# Fitting a nanobody to a PemK/MazF family toxin

How does a binder grip a surface where greasy side chains, exposed backbone and positive charges lie side by side? It must cover the nonpolar parts without stranding polar groups away from water. That is the problem posed by this patch of loops and strands on a type II toxin-antitoxin system PemK/MazF family toxin from Acidobacteriota.

The target sequence, possibly one domain of the protein: MASNPCTPNVAPRRGEIWTAYLEPGAKQRHWVLIVSLDARNLSGHAFTVLAVPFASRIAEAPSTLVLPPGETGLPGVSCLRGHFIMTLPKSQLIERTPRSLSASRMREVSAAIRRSFDPEAP

The starting nanobody: QVQLQESGGGLVQAGGSLRLSCAASGTDFSDISMGWYRQAPGKERELVAGISVGGTTNYADSVKSRFTISRDNAKNTVYLQMNSLKPEDTAVYYCAAQDSRNPGKLYWGQGTQVTVSS

Computed backbone of the complex, before any changes:
């Protein structure tokens, strides 16, 4: 069986909000949304997830979703920019937060990500 | 570096009230969002109430209408008024500040125990 050198105590799931280091050697924890499929998230053979880091500054764009204060478990506004989707090593995930986005929010997230690269997205 | 000091916890009977205070230092208080979190034994720490830079508030469903968060920017202080307390509200309550430059980072106080007896 392939081993993950550094995996969290619990596997991430799509729609969960986690803290993570966004770069090797980073000192700052960032809130990220897990957007990869659970087939990847739960696999012992896949060492990465796809994630979108939250930002506190609002930007209005078709690929951006603004979440009201508190929805992500942060007390202020959370801004999700679909074009900031990144491959993130599972070993850089630190901690699951208690909040997850609803199924309807995750459909909006998928639409925002699609708008960042797909000229035919509605 | 942001430093937070909670006060106002204690023991109270069900149906009673408490007011928690959190004094902040080491930052421009007007530029940060503040929250109260709670953690009961065996449970994850959860956001109970938040107040944004602009004063917009938000609440967990379990405390809505009973708890009120407010801020006094002149005193660098955030408050949590807790009314109609229930035994389920028993937890350690933490003040948190959301770093505007590092949005995924929260600064935490030491926590204050709230115990609601039946």
């Amino acid at each position: 069986m392939a081993s993950n050198p550094c995996t969290p105590n619990v596997a991430p799931r799509r729609g969960e909000i986690w803290t993570a280091y966004l770069e090797p050697g980073a000192k700052q924890r960032h809130w990220v949304l897990i957007v990869s499929l659970d087939a990847r998230n739960l696999s012992g053979h896949a060492f990465t997830v796809l994630a979108v880091p939250f930002a506190s500054r609002i930007a209005e764009a078709p690929s951006t979703l603004v979440l009201p204060p508190g929805e992500t478990g942060l007390p202020g506004v959370s801004c999700l920019r679909g074009h900031f989707i990144m491959t993130l090593p599972k070993s850089q995930l630190i901690e699951r937060t208690p909040r997850s986005l609803s199924a309807s929010r995750m459909r909006e997230v998928s639409a925002a990500i699609r708008r960042s690269f797909d000229p035919e997205a509605p | 570096q942001v430093q937070l000091q909670e006060s106002g916890g204690g023991l109270v009977q069900a149906g009673g009230s408490l007011r928690l205070s959190c004094a902040a230092s080491g930052t421009d208080f007007s530029d940060i969002s503040m929250g109260w979190y709670r953690q009961a034994p065996g449970k994850e720490r959860e956001l109970v109430a938040g107040i944004s830079v602009g004063g917009t508030t938000n609440y967990a469903d379990s405390v809505k209408s009973r708890f009120t968060i407010s801020r006094d920017n002149a005193k660098n202080t955030v408050y949590l008024q807790m009314n109609s307390l229930k035994p389920e509200d028993t937890a350690v309550y933490y003040c948190a500040a959301q770093d505007s430059r590092n949005p995924g980072k929260l600064y935490w106080g030491q926590g204050t125990q709230v115990t609601v007896s039946s």

Every structure and binding effect here is a computer prediction, not a measurement.

At the start, the binder's framework, CDR1 and CDR2 gather around the target's Gly73 to Pro75 loop, while CDR3 reaches target Gln28, Trp31, Ala55 and Ser56. All changes are to the binder. Each candidate is made from the running best, initially the starting design, and compared with it.

## Gly35Gln

Gly35 in CDR1 only grazes target Pro75. What happens when it becomes glutamine?

The result is a large predicted loss, and the change is dropped. No reliable binding arrangement emerges, possibly because a long side chain has no room beside the target loop.

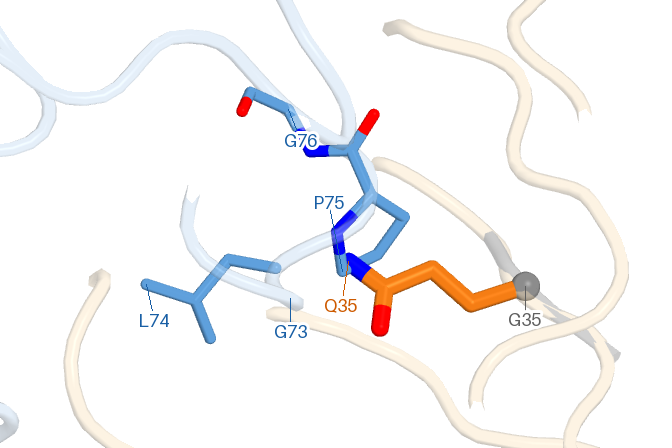
Gly35Gln laid onto the earlier pose near target Gly73 to Gly76, with the old residue gray, the new orange and the target blue. In every panel, a dashed line is a polar contact in that particular model; a bond that most other predictions lack is treated as absent in the text.

## Gly50Arg

Gly50 in CDR2 also makes only slight contact with target Pro75. How does a long, positive arginine fare?

Predicted affinity is about the same, so glycine stays. The binder adopts a different pose, in which Arg50 forms a salt bridge with target Glu108, hydrogen-bonds to Ser104 and lies against the like-charged Arg105. The tie therefore does not show that arginine fits the original site.

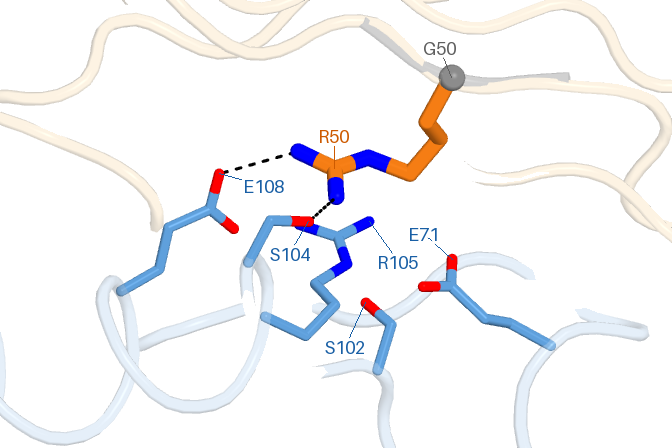
Gly50Arg, with the old binder laid onto the new pose near target Ser104, Arg105 and Glu108.

## Ile51Thr

Ile51 in CDR2 scarcely reaches target Pro75. Does a smaller, more polar threonine make a difference?

The candidate scores level with the running best and is not kept. Thr51 is just as marginal to the interface, which probably explains why.

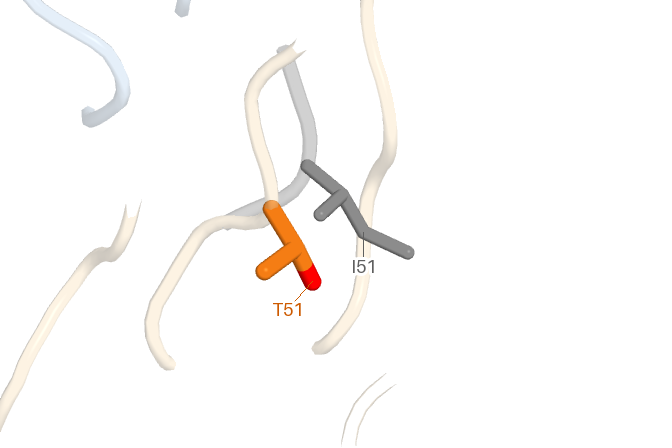
Ile51Thr, with no target residue close enough to draw.

## Ser33Phe, Gly50Tyr and Leu106Tyr

Ser33 in CDR1 rests on target Pro75, which Gly50 brushes, and Leu106 in CDR3 lies against target Trp31 and Leu74. What if all three become aromatic?

This candidate is expected to be a far weaker binder and is set aside. It has no dependable pose, and the loss cannot be assigned to any one change from this result alone.

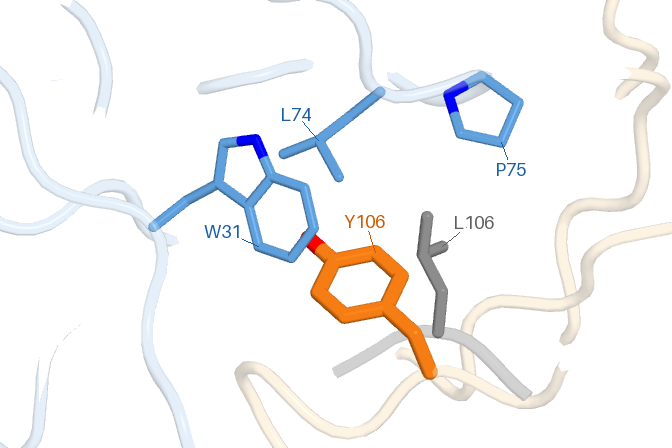
Leu106Tyr from the combined candidate, laid onto the earlier pose beside target Trp31, Leu74 and Pro75.

## Leu106Tyr

What does tyrosine do by itself, replacing the leucine that contacts target Trp31 and Leu74?

Predicted affinity decreases sharply, so leucine remains. Again the binder cannot be placed with confidence, and this change alone could account for the previous loss. Either the ring's bulk or its polar hydroxyl may suit this nonpolar patch poorly.

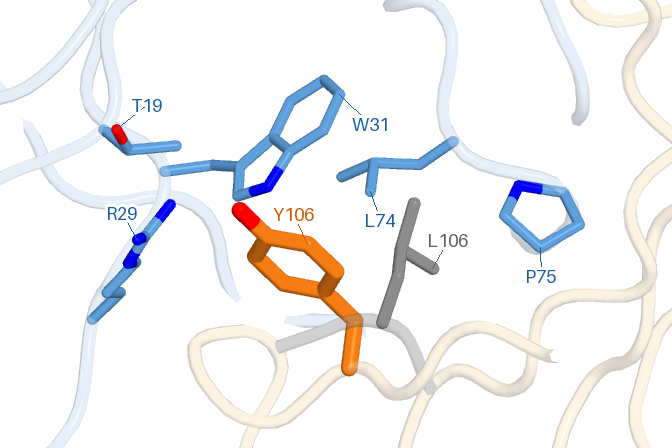
Leu106Tyr near target Arg29, Trp31, Leu74 and Pro75.

## Gly50Asp

Gly50 still sits at the edge of target Pro75. How does a short, negative aspartate compare?

It scores far below the running best and is discarded, with no trustworthy pose to inspect. Since arginine here also fails to preserve the original pose, that arrangement may have little tolerance for bulk or charge at this position.

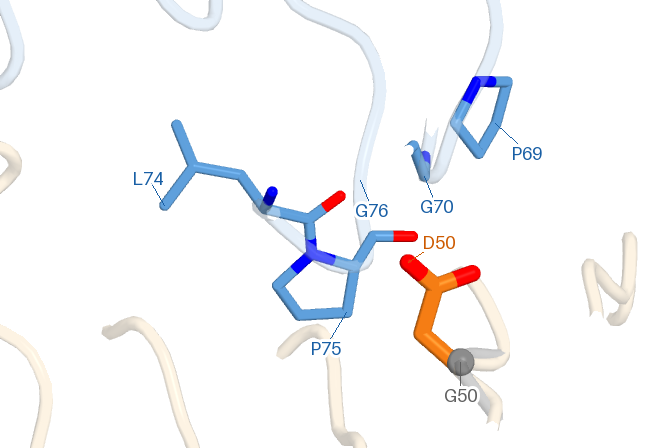
Gly50Asp laid onto the earlier pose near target Pro69, Gly70, Pro75 and Gly76.

## Leu106Asp

Leu106 meets target Trp31 and Leu74 with plain hydrocarbon. What follows from putting a carboxylate there?

A predicted loss follows, and the running best stands. The complex is too uncertain to read, but pulling a charge out of water to face nonpolar residues is likely to be costly.

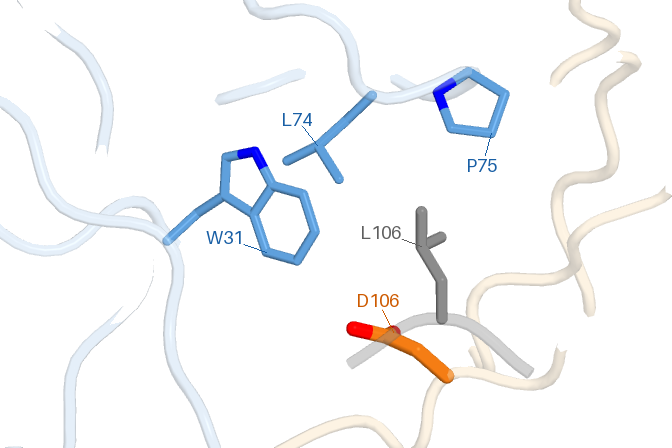
Leu106Asp laid onto the earlier pose beside target Trp31, Leu74 and Pro75.

## Ile51Met

Branched Ile51 hardly contacts target Pro75. Does flexible methionine behave differently?

Predicted binding is essentially unchanged, and isoleucine is retained. Like threonine, methionine only skims Pro75, suggesting that this side chain contributes little to the interface.

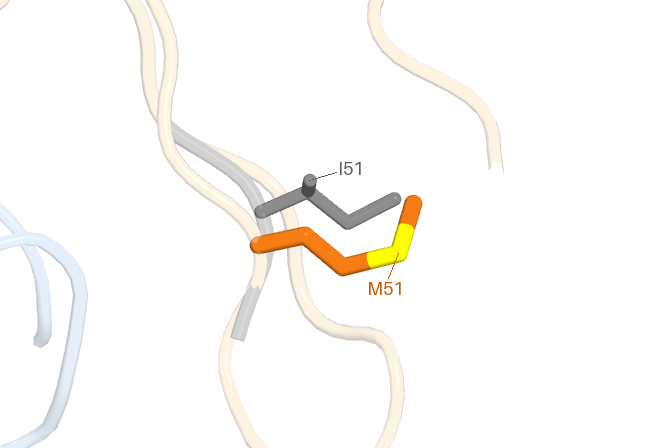
Ile51Met, with no target residue near enough to show.

## Leu106Phe

Phenylalanine offers a ring without a hydroxyl. How does it do in place of Leu106, against target Trp31 and Leu74?

It brings a large predicted gain and becomes the running best. Phe106 keeps both contacts, and its backbone hydrogen-bonds to that of target Arg29. Binder Tyr37 now reaches target Trp31, and binder Asn102 meets target Arg81 and Phe84, although binder Gln98 lets go of target Pro75 and Gly76. The patch seems to welcome a nonpolar ring, which points to the hydroxyl as tyrosine's problem.

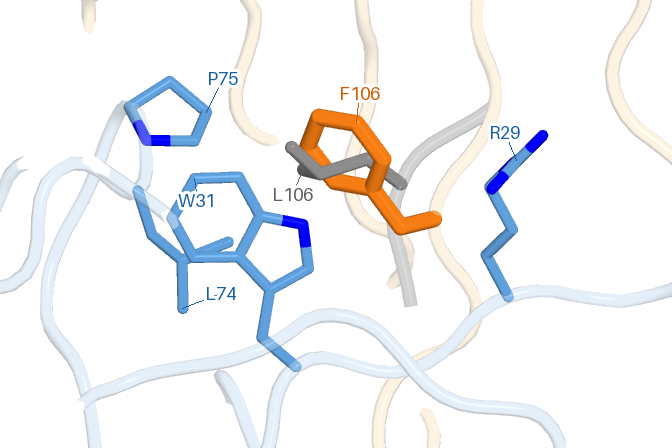
Leu106Phe, with the old binder laid onto the new pose near target Arg29, Trp31, Leu74 and Pro75.

## Asn102Asp

Asn102 in CDR3 now lies against target Ala55, Arg81 and Phe84. What does a similar shape with a negative charge do?

Predicted affinity increases, and the change is carried forward. Asp102 stays against target Arg81 and Phe84 and adds a salt bridge to the arginine, the likely source of the gain.

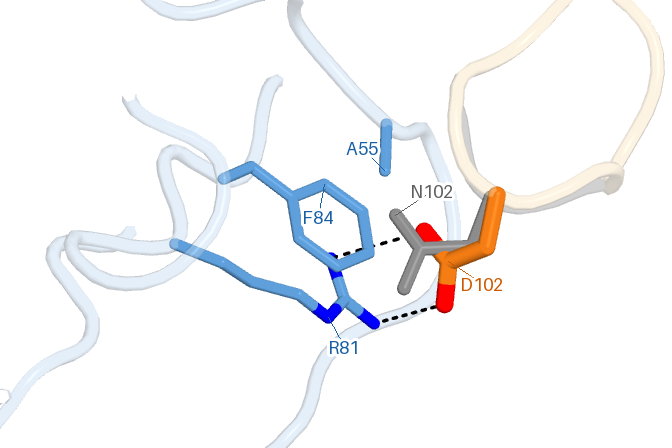
Asn102Asp beside target Ala55, Arg81 and Phe84.

## Asp31His, Asn58Lys and Pro103Asp

Asp31 in CDR1 has no lasting target contact. Asn58 in CDR2 touches target Pro69 and hydrogen-bonds to the backbone of Pro75, while Pro103 in CDR3 rests on target Pro53. What comes of changing all three?

The candidate scores far below the running best and is dropped. No credible pose is found. Losing the Asn58 hydrogen bond or placing a charge by target Pro53 could each hurt, but their effects cannot be separated.

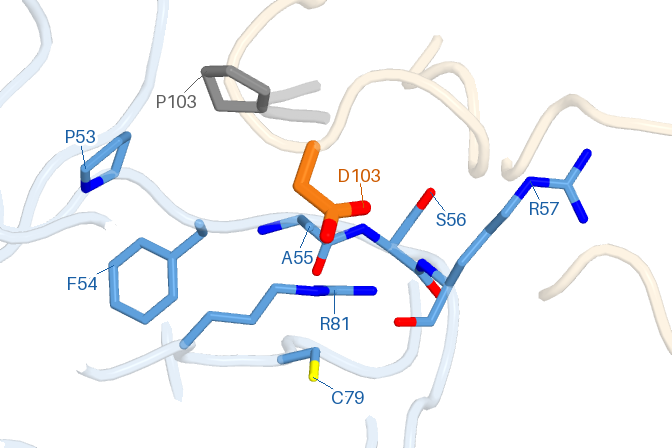
Pro103Asp from the combined candidate, laid onto the earlier pose near target Pro53 to Arg57 and Arg81.

## Pro103Leu

Pro103 both contacts target Pro53 and restricts the CDR3 backbone. What is the effect of leucine alone?

The predicted loss is large, and the candidate is not kept. Leu103 touches target Pro53 and Phe84 and makes a backbone hydrogen bond to His30, and binder Gln98 reaches target Ser56. However, binder Asp102 loses its salt bridge and its Phe84 contact, and binder Ser100 loses a backbone hydrogen bond to target Arg57. In this version of the loop, leucine apparently fits at its neighbors' expense.

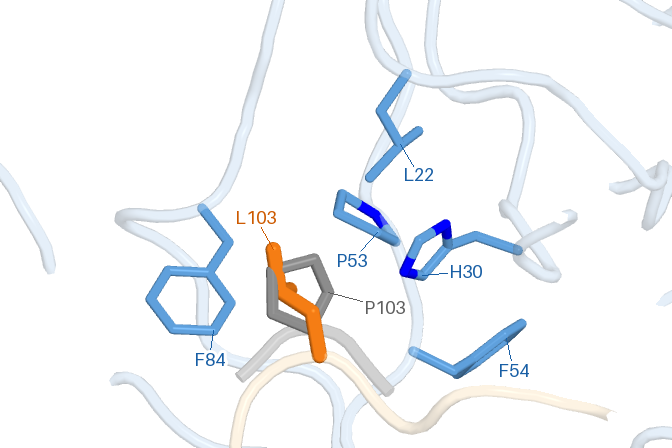
Pro103Leu among target Leu22, His30, Pro53, Phe54 and Phe84.

## Arg101Tyr

Arg101 in CDR3 just brushes target Ala55. Does trading its charge for a ring matter?

The two designs score about the same, so arginine stays. Tyr101 finds no steady partner, suggesting a peripheral position. Elsewhere, binder Phe106 gains contact with target Arg29, while binder Ser100 loses its bond to target Arg57.

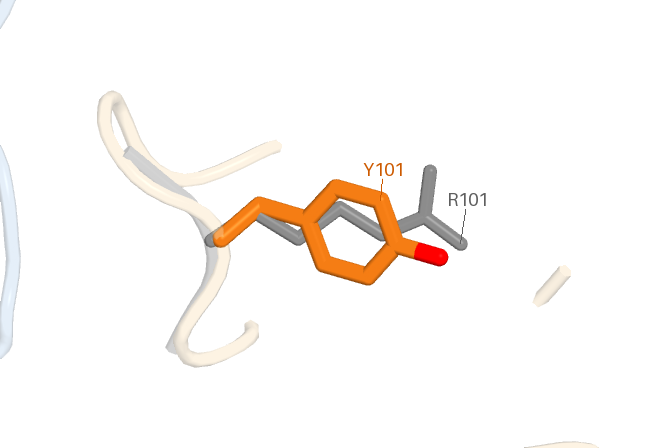
Arg101Tyr, with no target residue within drawing distance.

## Asp102Gly

Asp102 pairs with target Arg81 and leans on Phe84. What happens without its side chain?

Predicted affinity decreases steeply, and aspartate is retained. Gly102 merely grazes target Ala55, and the backbone bonds from binder Ser100 and Gly104 to target Arg57 and His30 disappear. Aspartate probably helps position the loop as well as supplying charge.

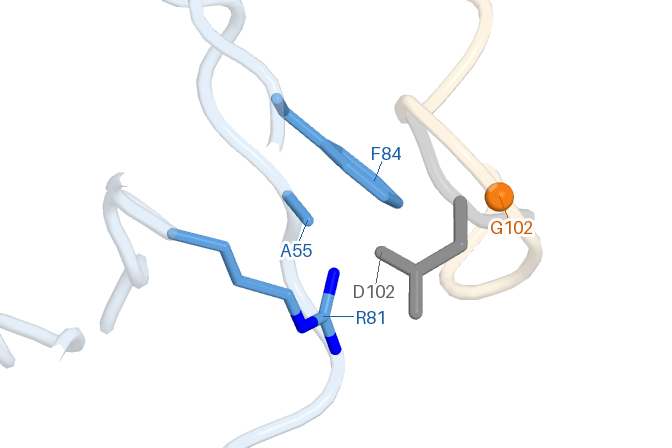
Asp102Gly near target Ala55, Arg81 and Phe84.

## Ser52Asn

Ser52 in CDR2 has only a glancing contact with target Gly76. How does the somewhat larger asparagine fare?

The candidate is expected to be a much weaker binder, so serine stays. There is no reliable pose to explain why, though space beside the target loop may be tight.

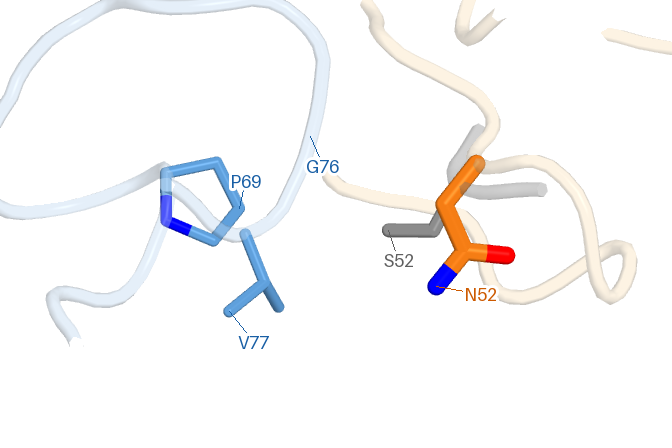
Ser52Asn near target Pro69, Gly76 and Val77.

## Gln98Leu, Arg101Glu and Pro103Leu

In CDR3, Gln98 contacts target Leu74, Arg101 skims target Ala55, and Pro103 sits on target Pro53. What do these changes do together?

They give a predicted gain, and all three enter the running best. Leu98 lies against target Ala55, Ser56 and Leu74, with a backbone hydrogen bond to Ser56. Leu103 nestles among target Leu22, Pro53 and Phe84, its backbone bonding to His30, while Glu101 remains peripheral.

Binder Ser52 and Asp99 gain hydrogen bonds to the backbone of target Val77 and Ser56, respectively, although binder Tyr37, Ser100 and Gly104 each give up an interaction. This time the Asp102 salt bridge survives. The accompanying changes may let the loop accommodate Leu103, but no single change can take the credit.

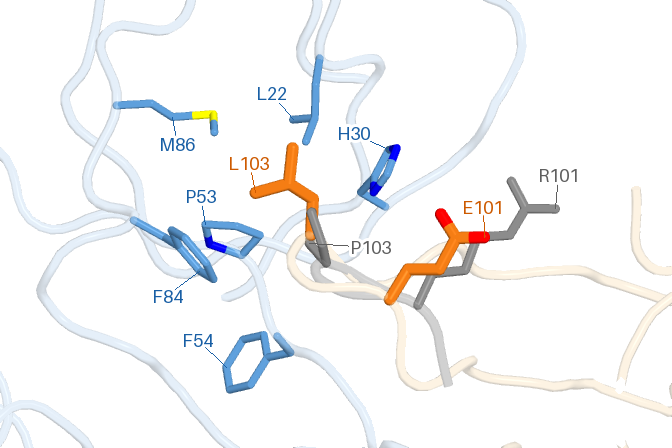
Pro103Leu and Arg101Glu, with target Leu22, His30, Pro53, Phe84 and Met86.

## Ser52Thr, Leu98Gly and Asp102Gln

Ser52 now touches and hydrogen-bonds to target Val77, Leu98 spans target Ala55, Ser56 and Leu74, and Asp102 engages target Arg81 and Phe84. How does the design respond to replacing all three?

It scores far below the running best and is discarded. No convincing complex emerges. Removing the leucine's packing and the aspartate's charge plausibly contributes, though none of these changes is tested alone.

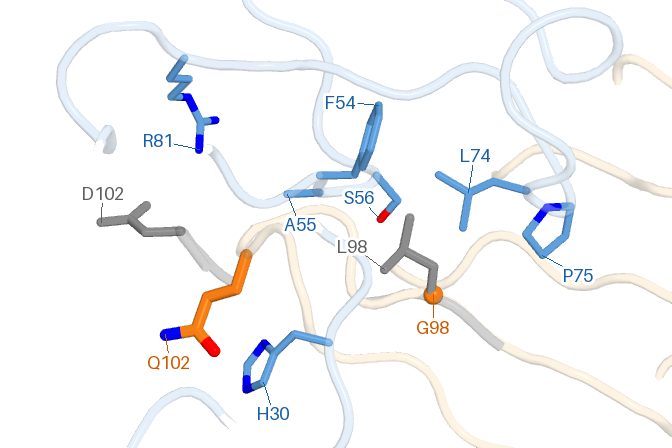
Leu98Gly and Asp102Gln laid onto the earlier pose near target Ala55, Ser56, Leu74 and Arg81.

## What this target wants from a binder

The overall best carries Gln98Leu, Arg101Glu, Asn102Asp, Pro103Leu and Leu106Phe, all in CDR3, and is expected to be a far stronger binder than the starting design.

Its sequence: QVQLQESGGGLVQAGGSLRLSCAASGTDFSDISMGWYRQAPGKERELVAGISVGGTTNYADSVKSRFTISRDNAKNTVYLQMNSLKPEDTAVYYCAALDSEDLGKFYWGQGTQVTVSS

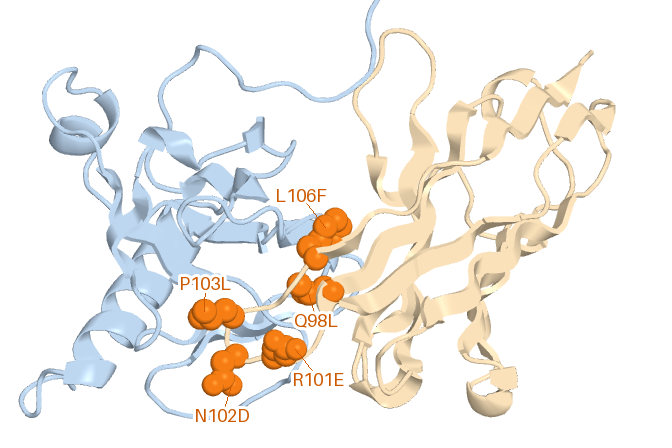
The final complex, with the target pale blue, the binder pale orange and the side chains that differ from the start as orange spheres.

The predictions favor a CDR3 that combines nonpolar packing with a well-placed charge: phenylalanine at 106 against target Trp31, Leu74 and Pro75, and aspartate at 102 beside target Arg81. Leucines at 98 and 103 are favored as a set with Glu101, whereas Leu103 alone is strongly disfavored. Around these side chains, the CDR3 backbone hydrogen-bonds to target Gln28, Arg29, His30 and Ser56.

Binder Tyr37, Leu47, Ser52 and Asn58 hold the target's Gly73 to Val77 loop, where the predictions favor keeping binder Gly35, Gly50 and Ser52 small. Slight contact does not guarantee spare room, although positions 51 and 101 tolerate the single changes tried. The predictions argue against a hydroxyl or a negative charge at 106, and against any change that separates Asp102 from the target's Arg81.